A helical minibinder against a mobilization protein

The target was a mobilization protein, or possibly one domain of it. The site lay along the helices of its C-terminal half, and the starting binder was a three-helix design of 69 residues.

Target sequence: MSEQNTFVASDETVGRNHKPNRKAPKQISFRVSESEYLKLQQSAETLNMSVPAFVKKKAQGARLVAPKLDQATRQSVAKDLSMLGANANQIAKYCNQHQHESPNYEALERNISELRERLDEIWNMIQK

Starting binder: SELENMLRRVYALLDKYEELMKRSGGNNAAAELIRAFSRELQEVLDDFLGSEEEFEEFRERFEEARESE

A model of the two together, with the target as the first chain:
């Protein structure tokens, strides 16, 4: 066996369980480098935890860097805003092609109303 | 939250350009206002989407929708 530091990431902590812990029958083991171990040790010590307990809690309680919204909501928001941008660009294209005409205020008002409705839907979604 | 801040920025842009467009006197003034709105909206979207790498695919779809014009 190499000189790698080995520690067991499990809920079994030496000195806290005076008999085998049947509630956690599975054991996970892995190896880390010396420098990795020292970093884990420093982090666990800061929280007043053993290294195995720290690693287990971090893995169970740590959220990976998740999107600030769930994926479906982020895609829905982005889709709605993309459609609004495309609609605005189409209206600008029309206005450029018809520069000598009065603006079609009815089409502008409808585009604005649709934008507000979609913003309101998104706003209500995050208020739940 | 970031989403709330983004939505407030979009609401503010909408209110601003709705009022300006109601006061515009013709299609070339309206077109300029709409293009300015589109640019500012794109900046809000870039700030929101660019801060989260998981939206990279979605940013590409947004660019494709604009280019299909």
């Amino acid at each position: 066996m190499s000189e790698q530091n080995t520690f067991v990431a499990s809920d079994e902590t030496v000195g806290r369980n005076h008999k085998p812990n049947r509630k956690a029958p599975k054991q996970i083991s892995f190896r880390v480098s010396e420098s990795e171990y020292l970093k884990l040790q420093q982090s666990a010590e800061t929280l007043n935890m053993s290294v195995p307990a720290f690693v287990k809690k971090k893995a169970q309680g740590a959220r990976l860097v998740a999107p600030k919204l769930d994926q479906a909501t982020r895609q829905s928001v982005a889709k709605d805003l993309s459609m609004l941008g495309a609609n605005a660009n189409q209206i600008a294209k029309y206005c450029n092609q018809h520069q000598h005409e009065s603006p079609n205020y009815e089409a502008l008002e409808r585009n604005i109303s649709e934008l507000r409705e979609r913003l309101d839907e998104i706003w209500n979604m995050i208020q739940k | 939250s970031e989403l709330e801040n983004m939505l407030r920025r979009v609401y503010a842009l909408l209110d601003k350009y709705e009022e300006l467009m109601k006061r515009s006197g013709g299609n070339n003034a309206a077109a300029e206002l709409i293009r300015a709105f589109s640019r500012e909206l794109q900046e809000v979207l870039d700030d929101f989407l660019g801060s989260e790498e998981e939206f990279e695919e979605f940013r590409e779809r947004f660019e494709e929708a604009r280019e299909s014009e």

All structures and changes in binding described here were predicted, not measured. Each trial mutated the reference, meaning the best binder found up to that point, and was compared with it.

At the outset, the binder's first helix ran along the target from Leu108 to Gln127, with binder Asp15 and Glu18 forming salt bridges to target Arg116. Its second helix covered the stretch from target Leu81 to Asn96, and its third reached target Ala78, Lys79 and Ser82.

In the first trial, incorporating p.Asn27Leu/p.Arg35Asn/p.Phe48Ile was predicted to boost affinity. Binder Asn27 had rested on target Pro103, whereas leucine also reached Cys95 and His98. Binder Ile48 packed against target Arg74 and Val77, where phenylalanine had only grazed Val77, while Asn35 gave up the arginine's hydrogen bond to target Asn96. The pose shifted, bringing binder Ser24 and Gly25 to target Tyr105. Broader packing may have outweighed the lost bond, though no single mutation could be credited. All three entered the reference.

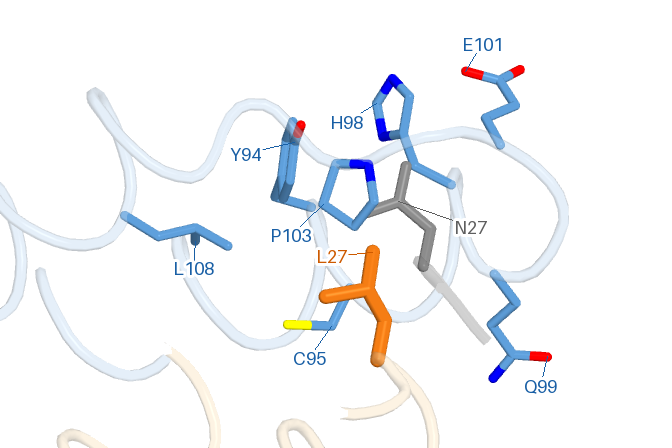
The p.Asn27Leu site near target Cys95, His98 and Pro103, with the old side chain gray, the new one orange and target residues blue. Here and below, any dashes link polar atoms that lie close in one sampled model; the text counts only contacts that most of the models share.

The predicted effect of p.Ile34Val on binding was a large reduction. Binder Ile34 had sat against target Ala88, Ile91 and Ala92, and with valine the complex could not be modelled reliably. Small alanines leave a hollow on a helix surface, and filling this one apparently required isoleucine's extra carbon. The reference was retained.

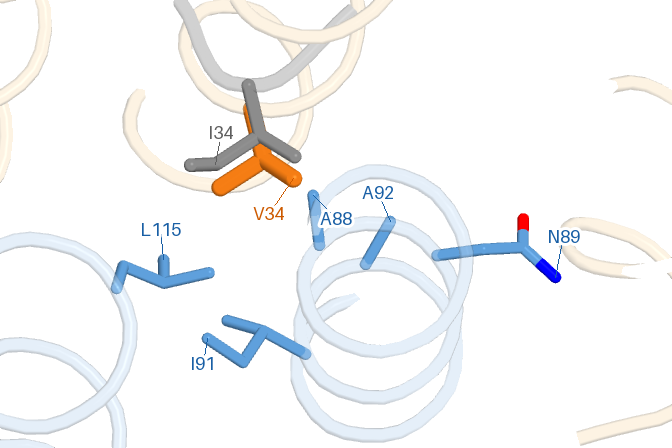
The p.Ile34Val site with target Ala88, Ile91 and Ala92.

The model estimated that p.Asp47Asn boosted binding, and it was carried forward. Binder Asp47 had no stable partner on the target, and asparagine only brushed target Val65 and Lys68, while binder Arg66 lost contact with target Asn89. The mutation removed a negative charge with little change of shape, but these contacts did not explain the gain.

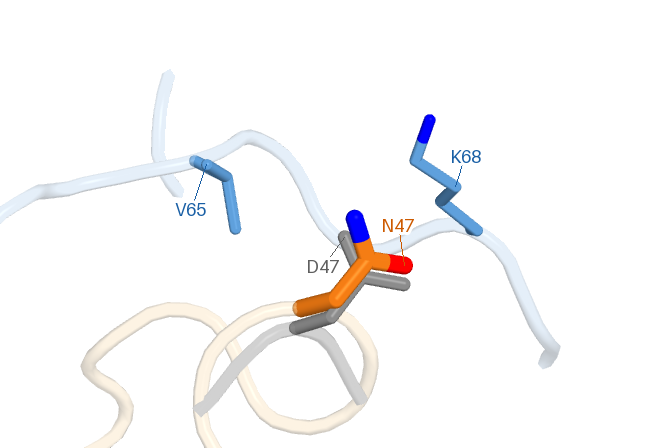
The p.Asp47Asn site beside target Val65 and Lys68, with the old binder superposed on the new pose.

Incorporating p.Ser24Glu/p.Asn28Lys/p.Ile34Val was predicted to reduce affinity sharply, and the variant was discarded. The binder's loop lost its backbone hydrogen bonds from residues 24 and 25 to target Tyr105, and Lys28 merely skimmed target Gln99, to which asparagine had been hydrogen-bonded. Binder Val34 kept target Ala92 but missed Ala88 and Ile91. Having already been harmful alone, the valine could have accounted for much of the decline.

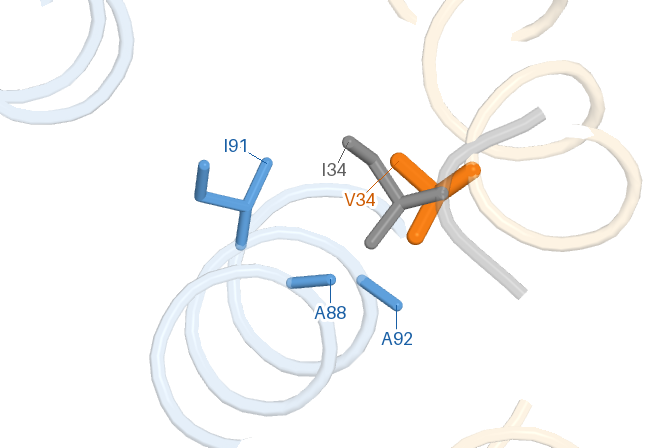
The p.Ile34Val site in the triple variant, with target Ala88, Ile91 and Ala92.

The computed effect of p.Phe58Lys, judged against the reference, was about neutral. Binder Phe58 had by now only a glancing contact with target Ser82, and lysine found no lasting partner as the pose shifted. There was probably little to lose, and the reference stood.

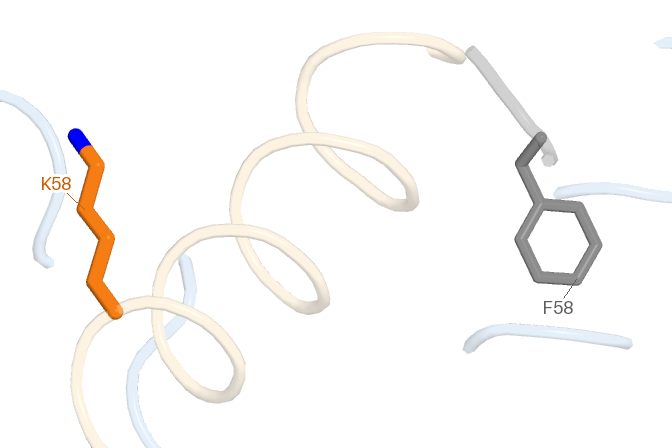
The p.Phe58Lys site, with the old binder superposed on the new pose and no target residue close enough to draw.

The model estimated that p.Ile34Ala/p.Glu53Leu/p.Ala65Lys greatly diminished binding, and it yielded no trustworthy structure. In the reference, binder Glu53 had no regular target contact, while Ala65 lay against target Asn89 and bonded to it through the backbone. Alanine at position 34 removed still more of the side chain than valine had, making it a likely cause, although the long Lys65 might also have crowded the interface. None was kept.

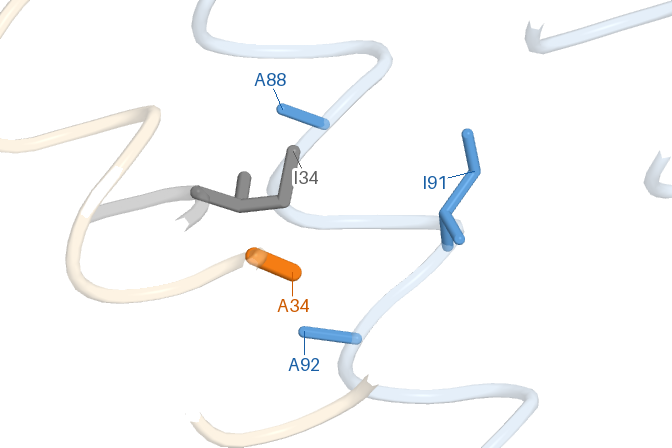
The p.Ile34Ala site with target Ala88, Ile91 and Ala92.

Incorporating p.Met21Ala was predicted to reduce affinity greatly. Binder Met21 had spanned target Tyr105, Leu108 and Ile112, whereas alanine reached only Leu108. The pose moved, and binder Ser24 stopped packing on Tyr105. A long, flexible, nonpolar side chain seemed necessary to bridge this patch, and methionine stayed.

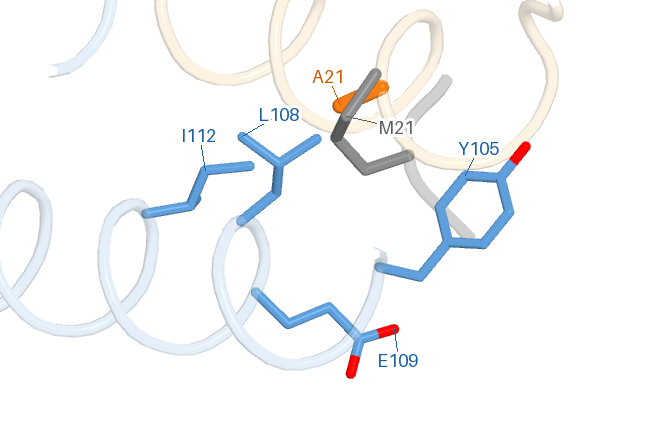
The p.Met21Ala site with target Tyr105, Leu108 and Ile112.

The predicted effect of p.Leu7Arg/p.Val44Ile/p.Leu49Ser/p.Glu69Ser was an improvement, and all four joined the reference. Binder Arg7 packed on target Trp123 as leucine had, a contact that suits arginine's aliphatic stem and flat charged tip. Binder Ile44 kept valine's contact with target Leu81 and added Trp123. Against this, binder Glu4 left Trp123 in the shifted pose, Ser49 lost the leucine's packing on target Arg74 and Ala78, and Ser69 lost a faint contact with target Lys93. The reach of Ile44 was a plausible benefit, but it was not tested alone.

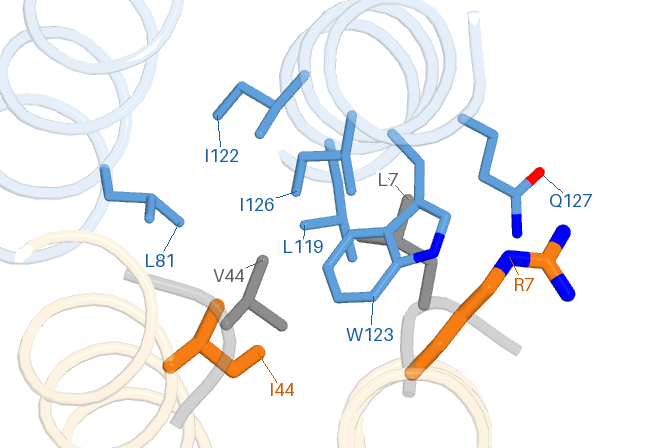
The p.Leu7Arg and p.Val44Ile sites with target Leu81, Trp123 and Ile126.

The model estimated that p.Phe58Lys, tried on this newer reference, left binding essentially unchanged. Binder Phe58 now lay against target Glu36, outside the main site, and after another shift the lysine lay against the target's own Lys58. Binder Met21 also lost target Ile112. Such changeable partners suggested that this part of the third helix was loosely placed. Phenylalanine was retained.

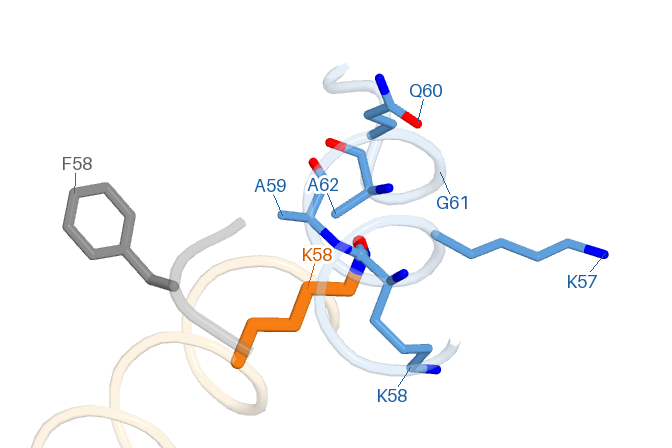
The p.Phe58Lys site near target Lys57, Lys58 and Ala59, with the old binder superposed on the new pose.

Incorporating p.Leu14Tyr/p.Glu18Gln/p.Met21Tyr/p.Glu56Lys was predicted to reduce affinity severely, leaving no dependable model of the complex. Binder Leu14 had packed on target Leu115 and Arg116, Glu18 had formed a salt bridge with Arg116, and Met21 had covered its nonpolar patch; Glu56 had no consistent contact. Two rigid tyrosines may have overfilled the interface while glutamine removed the charge pairing, but these effects could not be separated. The reference was unchanged.

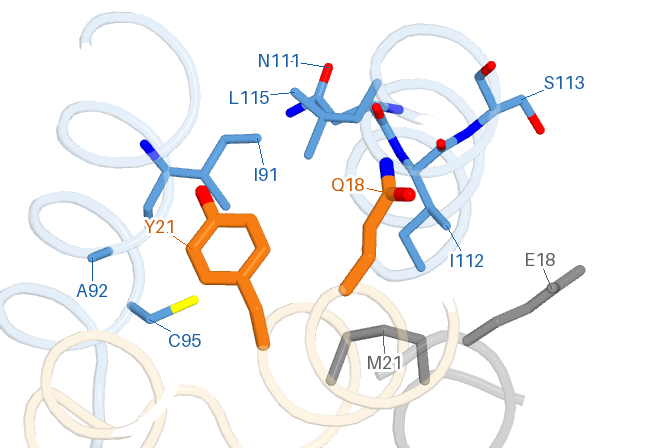
The p.Met21Tyr and p.Glu18Gln sites near target Ile91, Ile112 and Leu115, with the variant superposed on the earlier pose.

The computed effect of p.Arg7Leu/p.Met21Ala/p.Leu27Gly was a large reduction, and the set was dropped. Binder Leu7 packed on target Ile122, Trp123 and Ile126, more widely than arginine had. However, Ala21 only grazed the methionine's partners, and Gly27 lost the leucine's packing on target Cys95, His98 and Pro103. The pose shifted and both loop hydrogen bonds to target Tyr105 disappeared. Added contact at one end of the site apparently could not offset hollowing out the other.

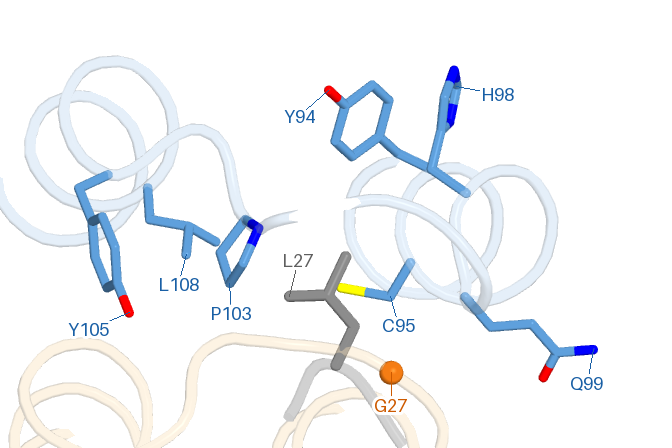
The p.Leu27Gly site with target Cys95, His98, Gln99 and Pro103.

The model estimated that p.Tyr11Trp/p.Ser38Glu/p.Glu56Asp strongly diminished binding. Binder Tyr11 had packed on target Leu119 and hydrogen-bonded to Asp120; tryptophan, lacking the hydroxyl, packed on Arg116 and Leu119 without those bonds. Binder Glu38 lost serine's hydrogen bond to target Asn89, and position 56 remained out of contact. The lost bonds may have contributed, despite a new salt bridge from binder Glu54 to target Arg74 in the altered pose. The reference stood.

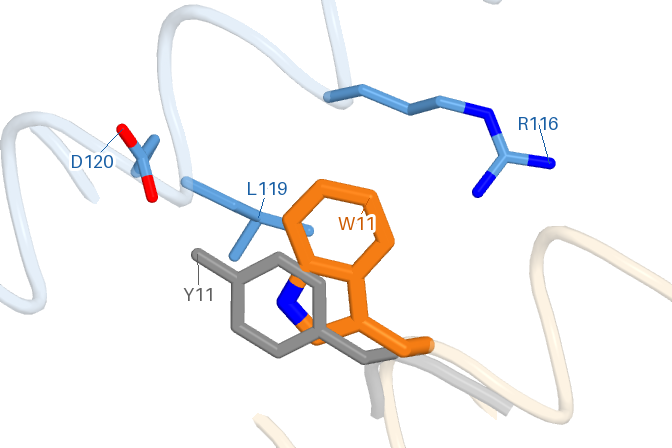
The p.Tyr11Trp site with target Arg116, Leu119 and Asp120.

Incorporating p.Met21Thr was predicted to reduce affinity markedly, so it was not adopted. Binder Thr21 touched target Leu108 and Ile112 but fell short of Tyr105, which binder Ser24 also released. The third helix found new contacts as the pose moved, apparently without compensating. As with alanine, a shorter side chain seemed unable to hold the binder against Tyr105.

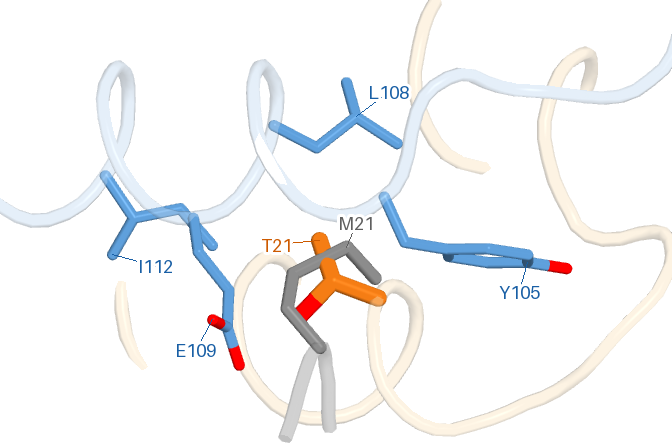
The p.Met21Thr site with target Tyr105, Leu108 and Ile112.

The predicted effect of p.Ile48Phe, a return to the starting residue, was a large reduction. Binder Ile48 had packed on target Arg74 and Ile126, and with phenylalanine no convincing arrangement emerged. The ring had been accommodated in the starting design, so it may have been too bulky for the pose that had since developed. Isoleucine stayed.

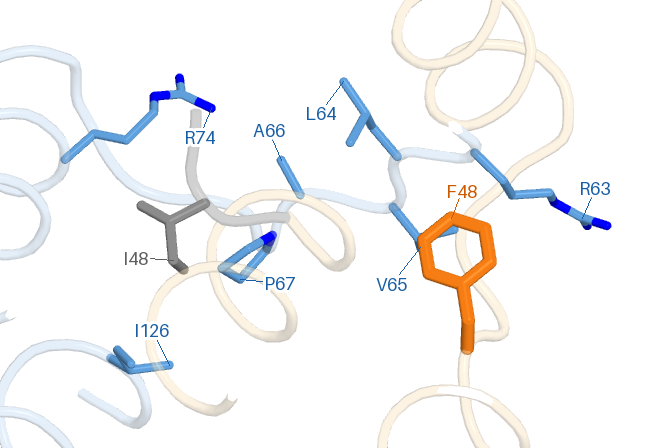
The p.Ile48Phe site near target Pro67, Arg74 and Ile126, with the variant superposed on the earlier pose.

The model estimated that p.Tyr17Leu boosted binding, and this variant became the reference. Both binder side chains packed on target Ile112. As the pose shifted, binder Ser49 met target Leu47, while binder Leu14 and Glu18 lost packing on target Leu115 and Ile112, respectively. A compact aliphatic residue may have suited this nonpolar surface better than a phenol, though the contacts gave no clear explanation.

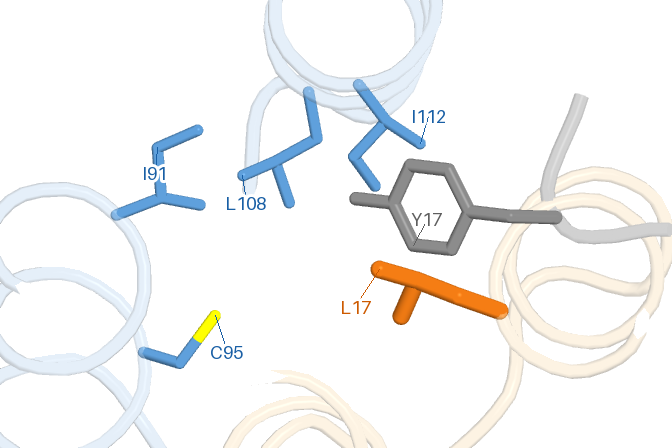
The p.Tyr17Leu site with target Ile91, Cys95, Leu108 and Ile112.

Incorporating p.Arg61Met was predicted to boost affinity, and it was kept. Binder Arg61 had formed a salt bridge with the outlying target Glu36, whereas methionine packed on Ala78, Lys79 and Ser82 within the main site. In the new pose, binder Phe58 and Glu54 engaged target Arg74, although binder Ser38 lost its bond to target Asn89. An uncharged side chain probably let the third helix settle beside these basic residues.

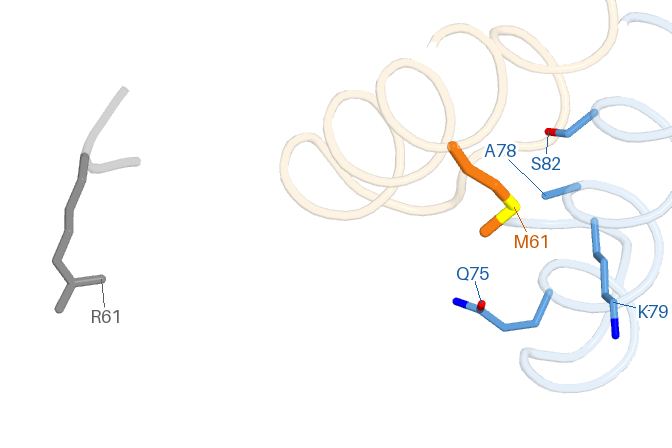
The p.Arg61Met site with target Ala78, Lys79 and Ser82, with the old binder superposed on the new pose.

That variant was the best overall, with a confidently modelled interface and predicted binding far better than at the start. It carried p.Leu7Arg/p.Tyr17Leu/p.Asn27Leu/p.Arg35Asn/p.Val44Ile/p.Asp47Asn/p.Phe48Ile/p.Leu49Ser/p.Arg61Met/p.Glu69Ser.

Final binder: SELENMRRRVYALLDKLEELMKRSGGLNAAAELINAFSRELQEILDNISGSEEEFEEFREMFEEARESS

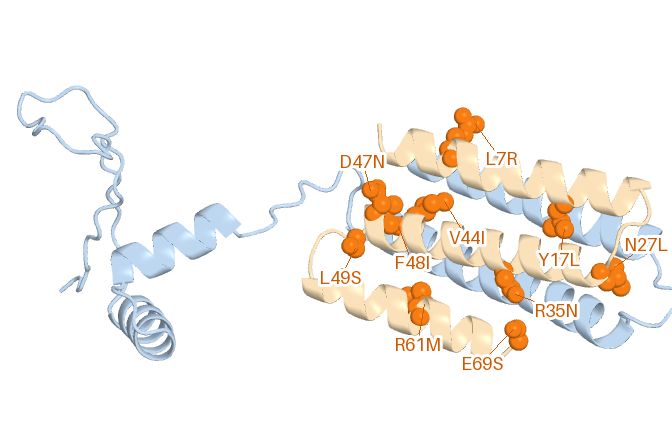
The whole final complex, with the target pale blue, the binder pale orange and side chains that differ from the start as orange spheres.

The predictions favored closely fitted nonpolar side chains along this target's helices. The clearest needs were binder Ile34 against target Ala88, Ile91 and Ala92, Met21 across target Tyr105, Leu108 and Ile112, and Ile48 near target Arg74 and Val77. Single mutations also supported Leu17 on target Ile112, Met61 on target Ala78, Lys79 and Ser82, and a neutral asparagine at binder position 47. Binder Leu27 near target Cys95 and Pro103, and Ile44 between target Leu81 and Trp123, were supported only in combination.

The favored designs also kept polar contacts, none tested in isolation: binder Tyr11 with target Asp120, binder Asp15 and Glu18 with target Arg116, and the backbone of binder residues 24 and 25 with target Tyr105. Binder position 58 tolerated lysine in the earlier poses. The changes to avoid, by these predictions, were shortening binder residues 21 or 34, restoring the ring at 48 and, less certainly, crowding the first helix with larger aromatics.